Designing a minibinder for a winged helix-turn-helix regulator

How does a small protein grip a surface where oily side chains lie among charged and polar groups? Covering nonpolar surface is generally favorable, but a polar group stripped of its water needs a new partner. That is the problem posed by this mostly helical site on a winged helix-turn-helix transcriptional regulator from Actinomycetota. All structures and binding changes described here are computational predictions, not experimental observations.

The target sequence, possibly one domain of the protein: MPQTDEIARVAALFKLMSDPTRTRLLYALLEAGELYVSDLAATTGTSESTVSQALRMLRASGIVTGRRDGRKIWYRLSDEHVRELLNVTLEHTHHHPGDEDPA

The starting binder, 86 residues long: MARSFLELMRSLEDSSDEDLAAMGRYALFVLRAGREGTEDEAEERLEEFREYAERKGSPELTSVYNFLRNLVEVYRERRRRRAAAR

Substitutions are always in the binder. Each variant is made from, and compared with, the best design so far, called the reference.

What does p.Val74Met do in the binder's fourth helix, where valine rests against target Tyr27? Predicted affinity decreases, and the starting design remains the reference. The variant cannot be placed reliably on the target, so no contacts are available to explain the loss.

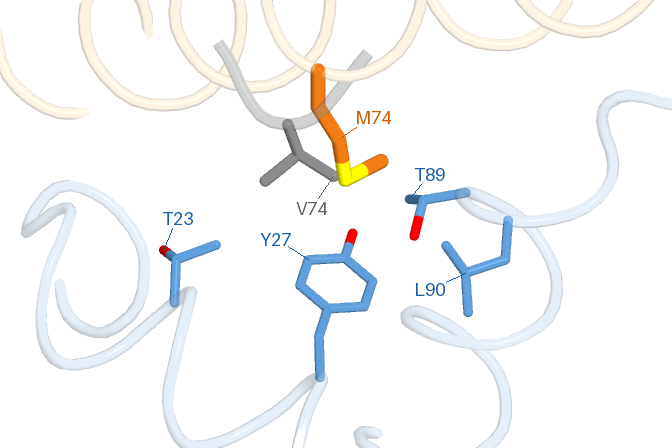
The p.Val74Met site, with the old side chain in gray, the new one in orange, and target Thr23, Tyr27, Thr89 and Leu90 in blue. Each close-up shows one of several predicted models, with close polar atoms joined by dashes; a bond that most other predictions lack is treated as absent in the text.

What follows from combining p.Met9Leu, p.Gly37Asp and p.Asn70Arg? Binder Met9 touches target Val10 and Phe14, while Gly37, in a binder loop, has no steady partner. Binder Asn70 hydrogen-bonds to the backbone of target Met17 and Ser18 and lies against Pro20 and Thr23. Computed binding goes down, and the bound arrangement is uncertain. Arginine may be too long for those hydrogen bonds, but no single substitution can be blamed.

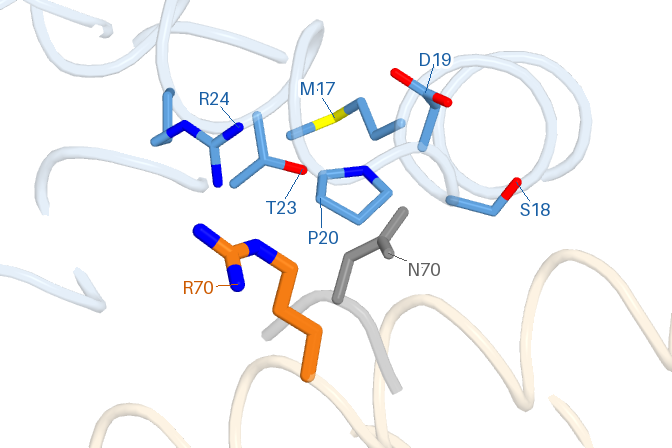
The p.Asn70Arg site with target Met17, Ser18, Pro20 and Thr23.

How do p.Asp14Gly, p.Ser63Ala and p.Val74Phe fare together? Binder Asp14 makes no lasting contact, Ser63 grazes target Phe14, Lys15 and Ser18, and binder Val74 meets target Tyr27. The variant comes out behind in the prediction, without a dependable model of the complex. Glycine could loosen the first helix, or phenylalanine could fit poorly, but the cause is unresolved.

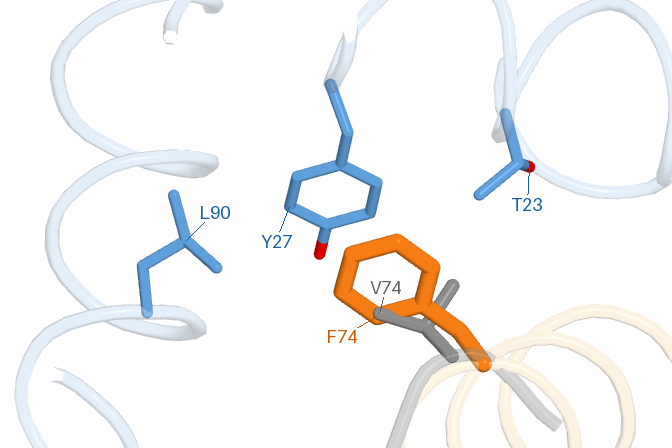
The p.Val74Phe site with target Thr23, Tyr27 and Leu90.

What about p.Ser63Asn, at the fourth-helix serine that only skims target Phe14, Lys15 and Ser18? Predicted affinity increases, and this variant becomes the reference. Asn63 settles against the same residues, and binder Ser11 gains contact with target Pro2. The somewhat longer, neutral amide probably fills space that serine leaves open while suiting the partly polar surroundings.

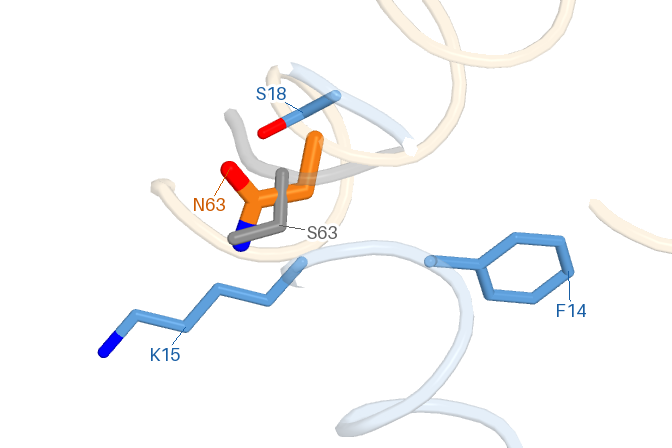
The p.Ser63Asn site with target Phe14, Lys15 and Ser18.

How does the first helix respond to p.Leu8Phe, where leucine lies against target Glu6 and Val10? The substitution is predicted to diminish binding. Phe8 keeps those partners, and binder Phe5 now reaches target Thr89. The contacts do not explain the decline, though a rigid ring may fit less comfortably than leucine.

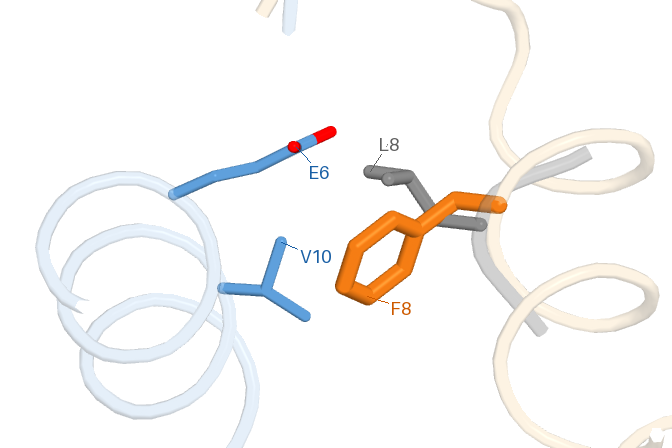
The p.Leu8Phe site with target Glu6 and Val10.

What happens with p.Arg3Gly, at a first-helix arginine that forms a salt bridge with target Glu6? Computed binding stays about level, and the reference is kept. Gly3 loses the bridge and merely brushes target Glu84. The charge pair may be worth little because water competes well for both partners.

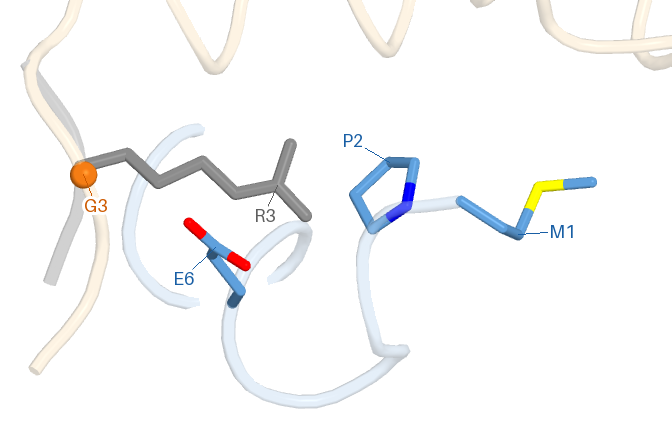
The p.Arg3Gly site with target Met1, Pro2 and Glu6.

And if p.Arg3Gly comes with p.Glu7Arg and p.Glu60Met? Binder Arg3 pairs with target Glu6, while neither binder glutamate has a steady target contact. This combination comes out ahead in the prediction, and all three substitutions are carried forward. Gly3 and Arg7 have no lasting partners, but Met60, in the fourth helix, lies against target Ala11. Binder Leu6, Leu12 and Met23 gain contacts with target Val88, Ile7 and Phe14, respectively, while binder Ser11 leaves target Pro2. Broader nonpolar contact is a plausible reason, although this variant alone cannot assign the credit.

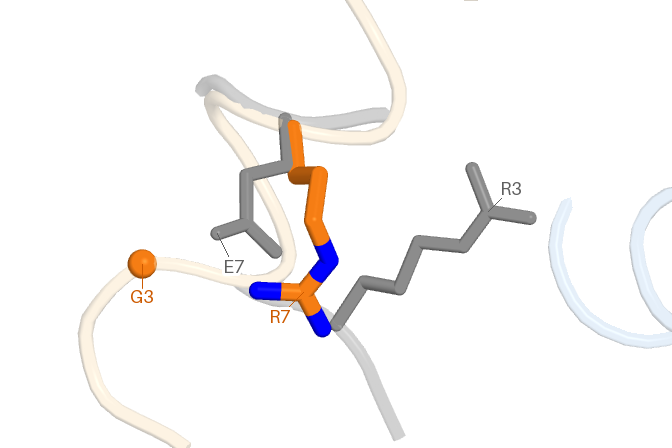
The p.Arg3Gly and p.Glu7Arg sites, with the old binder laid onto the new pose and no target residue near enough to draw.

What does p.Leu8Phe do in this new reference, where leucine still touches target Glu6 and Val10? Predicted affinity decreases sharply. The ring contacts target Pro2 and Ile7 as well as the old partners, but binder Leu12 loses its hold on Ile7. Both tests suggest that phenylalanine is awkwardly bulky here. A side chain can touch more of the target and still make a poorer interface.

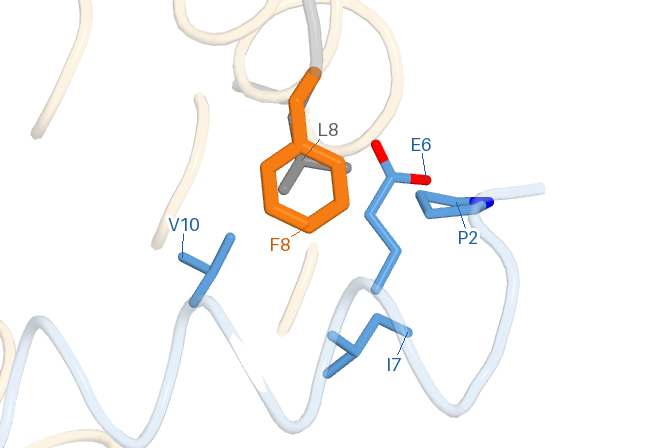
The p.Leu8Phe site with target Pro2, Glu6, Ile7 and Val10.

What is the effect of p.Tyr75Phe, at a fourth-helix tyrosine hydrogen-bonded to the backbone of target Thr89? Computed binding goes down. Phe75 rests against Thr89 but has no hydroxyl to offer. Binder Ser4 gains a backbone hydrogen bond to target Glu84, and binder Leu8 and Ser11 reach target Pro2, apparently without making up for the missing bond.

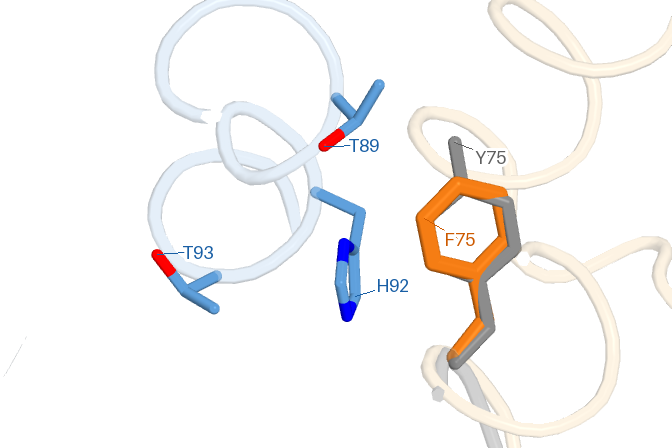
The p.Tyr75Phe site with target Thr89, His92 and Thr93.

How does p.Asn63Glu fare, given that asparagine sits against target Phe14, Lys15 and Ser18? It comes out far behind in the prediction. Glu63 retains Lys15 and Ser18 but loses Phe14. Despite the nearby positive lysine, no salt bridge appears, and partly burying a carboxylate beside an aromatic ring probably costs more than burying a neutral amide.

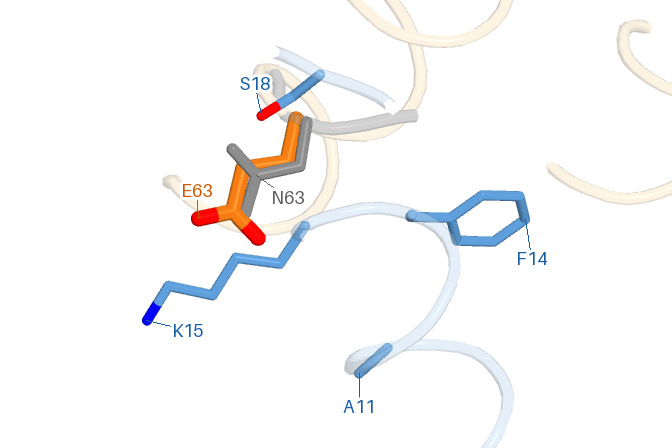
The p.Asn63Glu site with target Ala11, Phe14, Lys15 and Ser18.

What comes of p.Val74Glu, at the valine beside target Tyr27? Predicted affinity is essentially unchanged, so valine stays. Glu74 still meets Tyr27, while binder Leu8 and Leu12 pick up target Pro2 and binder Met9 picks up target Val10. Glutamate may lay its carbon stem against the ring and leave its charge in water, though why it is tolerated when methionine is not, in an earlier reference, remains unclear.

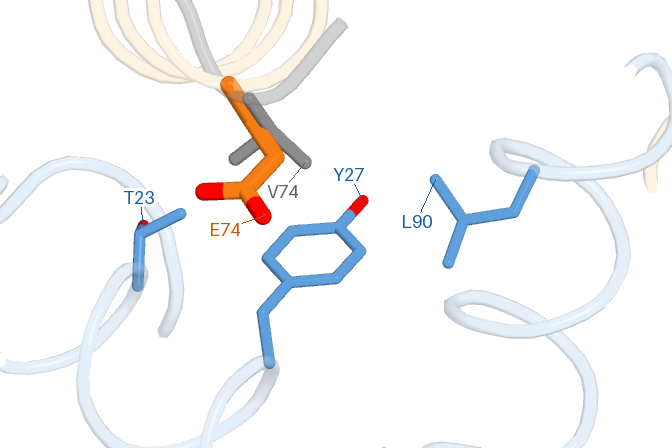
The p.Val74Glu site with target Thr23, Tyr27 and Leu90.

What about p.Ala27Val, at a second-helix alanine with no steady target contact? It is predicted to boost binding and joins the reference. Val27 makes only glancing contact with target Phe14, which hardly explains the gain. Its added methyl groups may fill a gap near that ring or steady the binder's own helices.

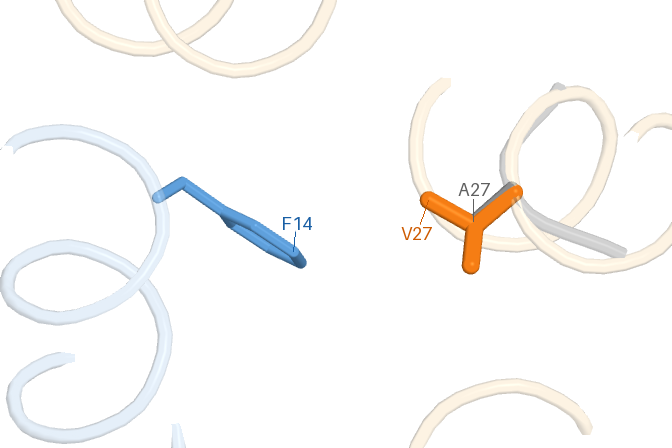
The p.Ala27Val site with target Phe14.

What does p.Phe5Asp do to the first helix, where the ring nestles among target Val10, Phe14 and Leu85? Computed binding hardly moves, and phenylalanine is retained. Asp5 only grazes Val10 and Leu85, and binder Met9 loses target Phe14. These thinner contacts do not account for the even result, which suggests that the ring contributes less than its position implies.

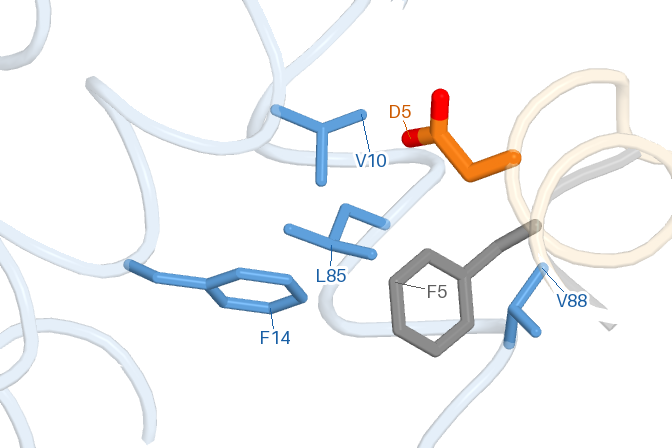
The p.Phe5Asp site with target Val10, Phe14, Leu85 and Val88.

How do p.Met9Leu, p.Leu12Gln and p.Leu31Tyr act together? The original residues, in the first two helices, touch target Phe14, Ile7 and Thr89, respectively. Predicted affinity decreases greatly, and the binder sits differently on the target. Leu9 keeps Phe14, Gln12 has no steady partner, and Tyr31 lies against target Glu84, Asn87 and Val88, hydrogen-bonding to Asn87. Losing a nonpolar contact or accommodating the large tyrosine could drive the shift, but their effects cannot be separated.

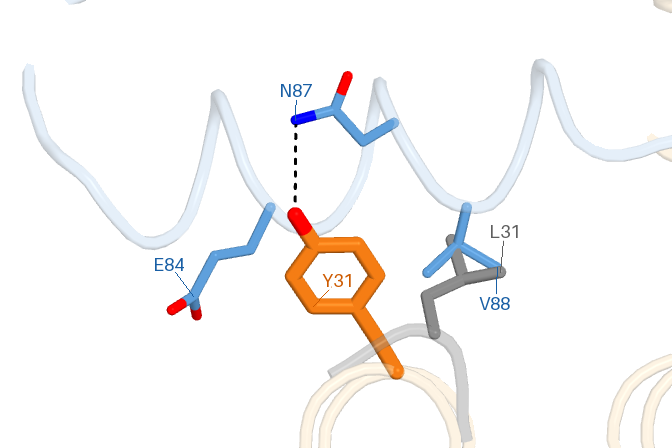
The p.Leu31Tyr site with target Glu84, Asn87 and Val88, the old binder laid onto the new pose.

What happens with p.Val64Phe, at a fourth-helix valine that meets target Phe14? Computed binding goes down steeply. Phe64 still touches Phe14, but binder Phe5 exchanges target Val10 and Phe14 for Val88. The larger side chain probably crowds an already well-filled cluster around the target's ring.

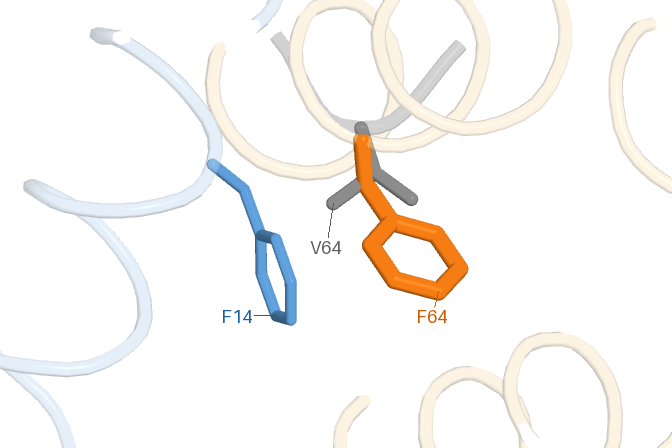
The p.Val64Phe site with target Phe14.

What results from p.Leu20Tyr, p.Leu71Ile and p.Tyr75Phe? Binder Leu20 contacts target Ile7, and binder Leu71 and Tyr75 contact target Thr89, the tyrosine also bonding to its backbone. The set is predicted to diminish binding. Tyr20 keeps Ile7, Ile71 meets target Tyr27 instead, and Phe75 touches target Thr89 and Thr93 without the hydrogen bond. Binder Arg81 also loses its salt bridge to target Glu31. The result agrees with p.Tyr75Phe alone, although the other substitutions may contribute.

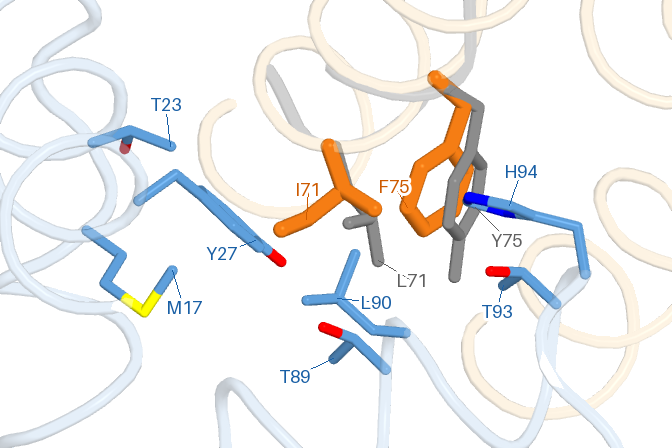
The p.Tyr75Phe and p.Leu71Ile sites with target Tyr27, Thr89, Leu90 and Thr93.

What does p.Asn70Arg do by itself? The asparagine bonds to the backbone of target Met17 and Ser18 and touches Pro20 and Thr23. This variant comes out far behind in the prediction. Arg70 keeps only Pro20, while binder Phe5 and Met9 lose target Val10 and Phe14, respectively. A short amide seems matched to this stretch of backbone in a way that long, charged arginine is not.

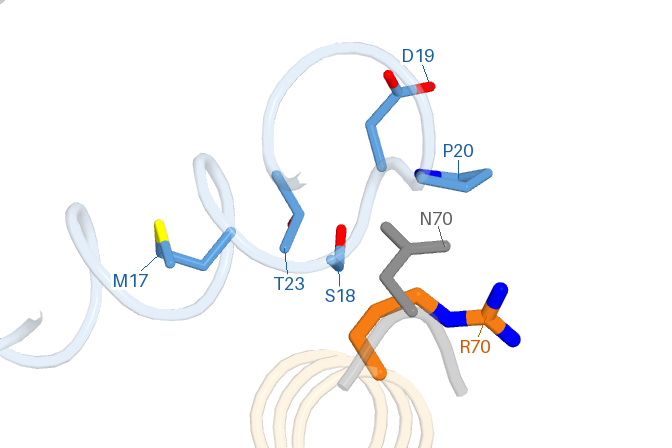
The p.Asn70Arg site with target Met17, Ser18, Asp19, Pro20 and Thr23.

How does the combination of p.Met1Asn, p.Leu12Ser and p.Tyr75Asn fare? Binder Met1 brushes target Glu84, Leu12 meets target Ile7, and Tyr75 touches target Thr89 and bonds to its backbone. Predicted affinity holds roughly steady, leaving the reference in place. Asn1 has no lasting partner and Ser12 skims Ile7, but Asn75 touches target Glu91 and hydrogen-bonds to its backbone. Binder Phe67 gains target Leu85 and Thr89, while binder Met9 loses target Phe14. The replacement backbone bond may help offset the losses.

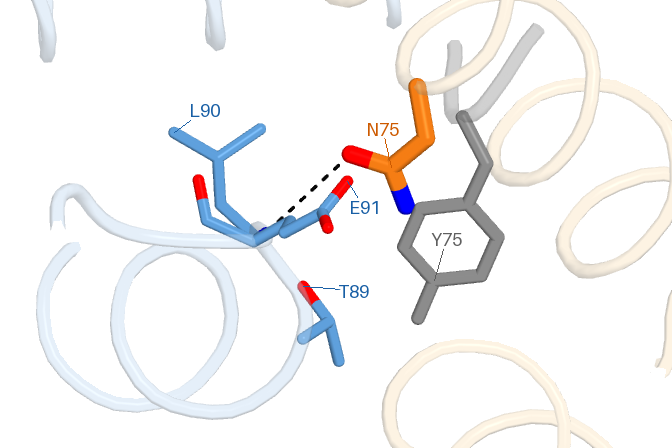
The p.Tyr75Asn site with target Thr89, Leu90 and Glu91.

What about p.Arg7Glu, which restores the starting residue at a first-helix position with no steady target contact? Computed binding is about the same, and arginine stays. Glu7 likewise finds no partner, though binder Tyr75 gains contact with target His92. Since this charge seems unimportant and p.Arg3Gly alone makes little difference, p.Glu60Met is the likeliest source of their earlier joint gain.

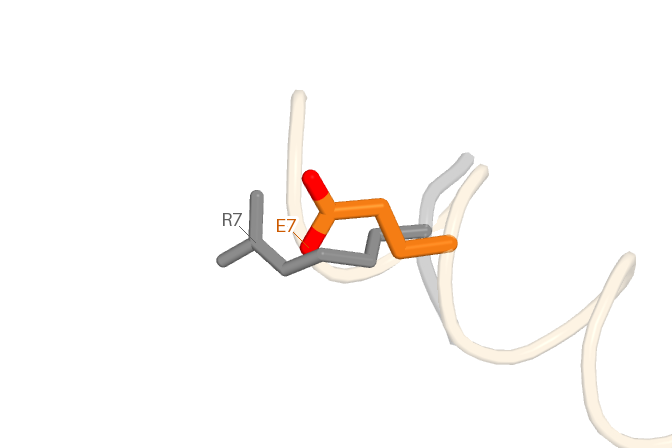
The p.Arg7Glu site, with no target residue near enough to draw.

Which design is best overall? It carries p.Arg3Gly, p.Glu7Arg, p.Ala27Val, p.Glu60Met and p.Ser63Asn. It comes out far ahead of the starting design in the prediction, with a confidently modelled interface.

Its sequence: MAGSFLRLMRSLEDSSDEDLAAMGRYVLFVLRAGREGTEDEAEERLEEFREYAERKGSPMLTNVYNFLRNLVEVYRERRRRRAAAR

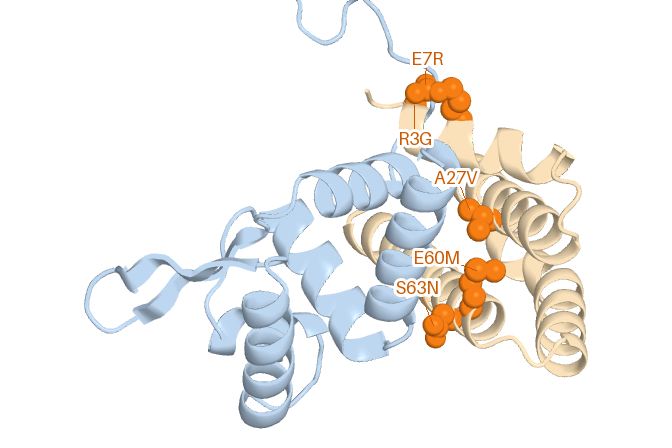
The whole final complex, with the target in pale blue, the binder in pale orange and side chains that differ from the start as orange spheres.

What, then, does this target want from a binder? The predictions favor a snug nonpolar cluster around target Phe14, supplied by binder Met9, Met23, Val64 and Phe67, with Val27 at its edge. They also favor leucine at binder position 8 and, probably, methionine at 60, beside target Ala11. Binder Leu12 and Leu20 cover target Ile7, and binder Leu31 and Leu71 cover target Thr89, though none is tested alone.

Among polar residues, the predictions favor neutral asparagines at binder positions 63 and 70, and a side chain at 75 that can hydrogen-bond to the target backbone. Binder Arg78 and Arg81 pair with target Glu31, but their worth is untested. Binder positions 3, 5 and 7 tolerate the changes tried, and 74 accepts glutamate but not methionine. The choices to avoid, according to the predictions, are phenylalanine at 8, 64 or 75, glutamate at 63 and arginine at 70.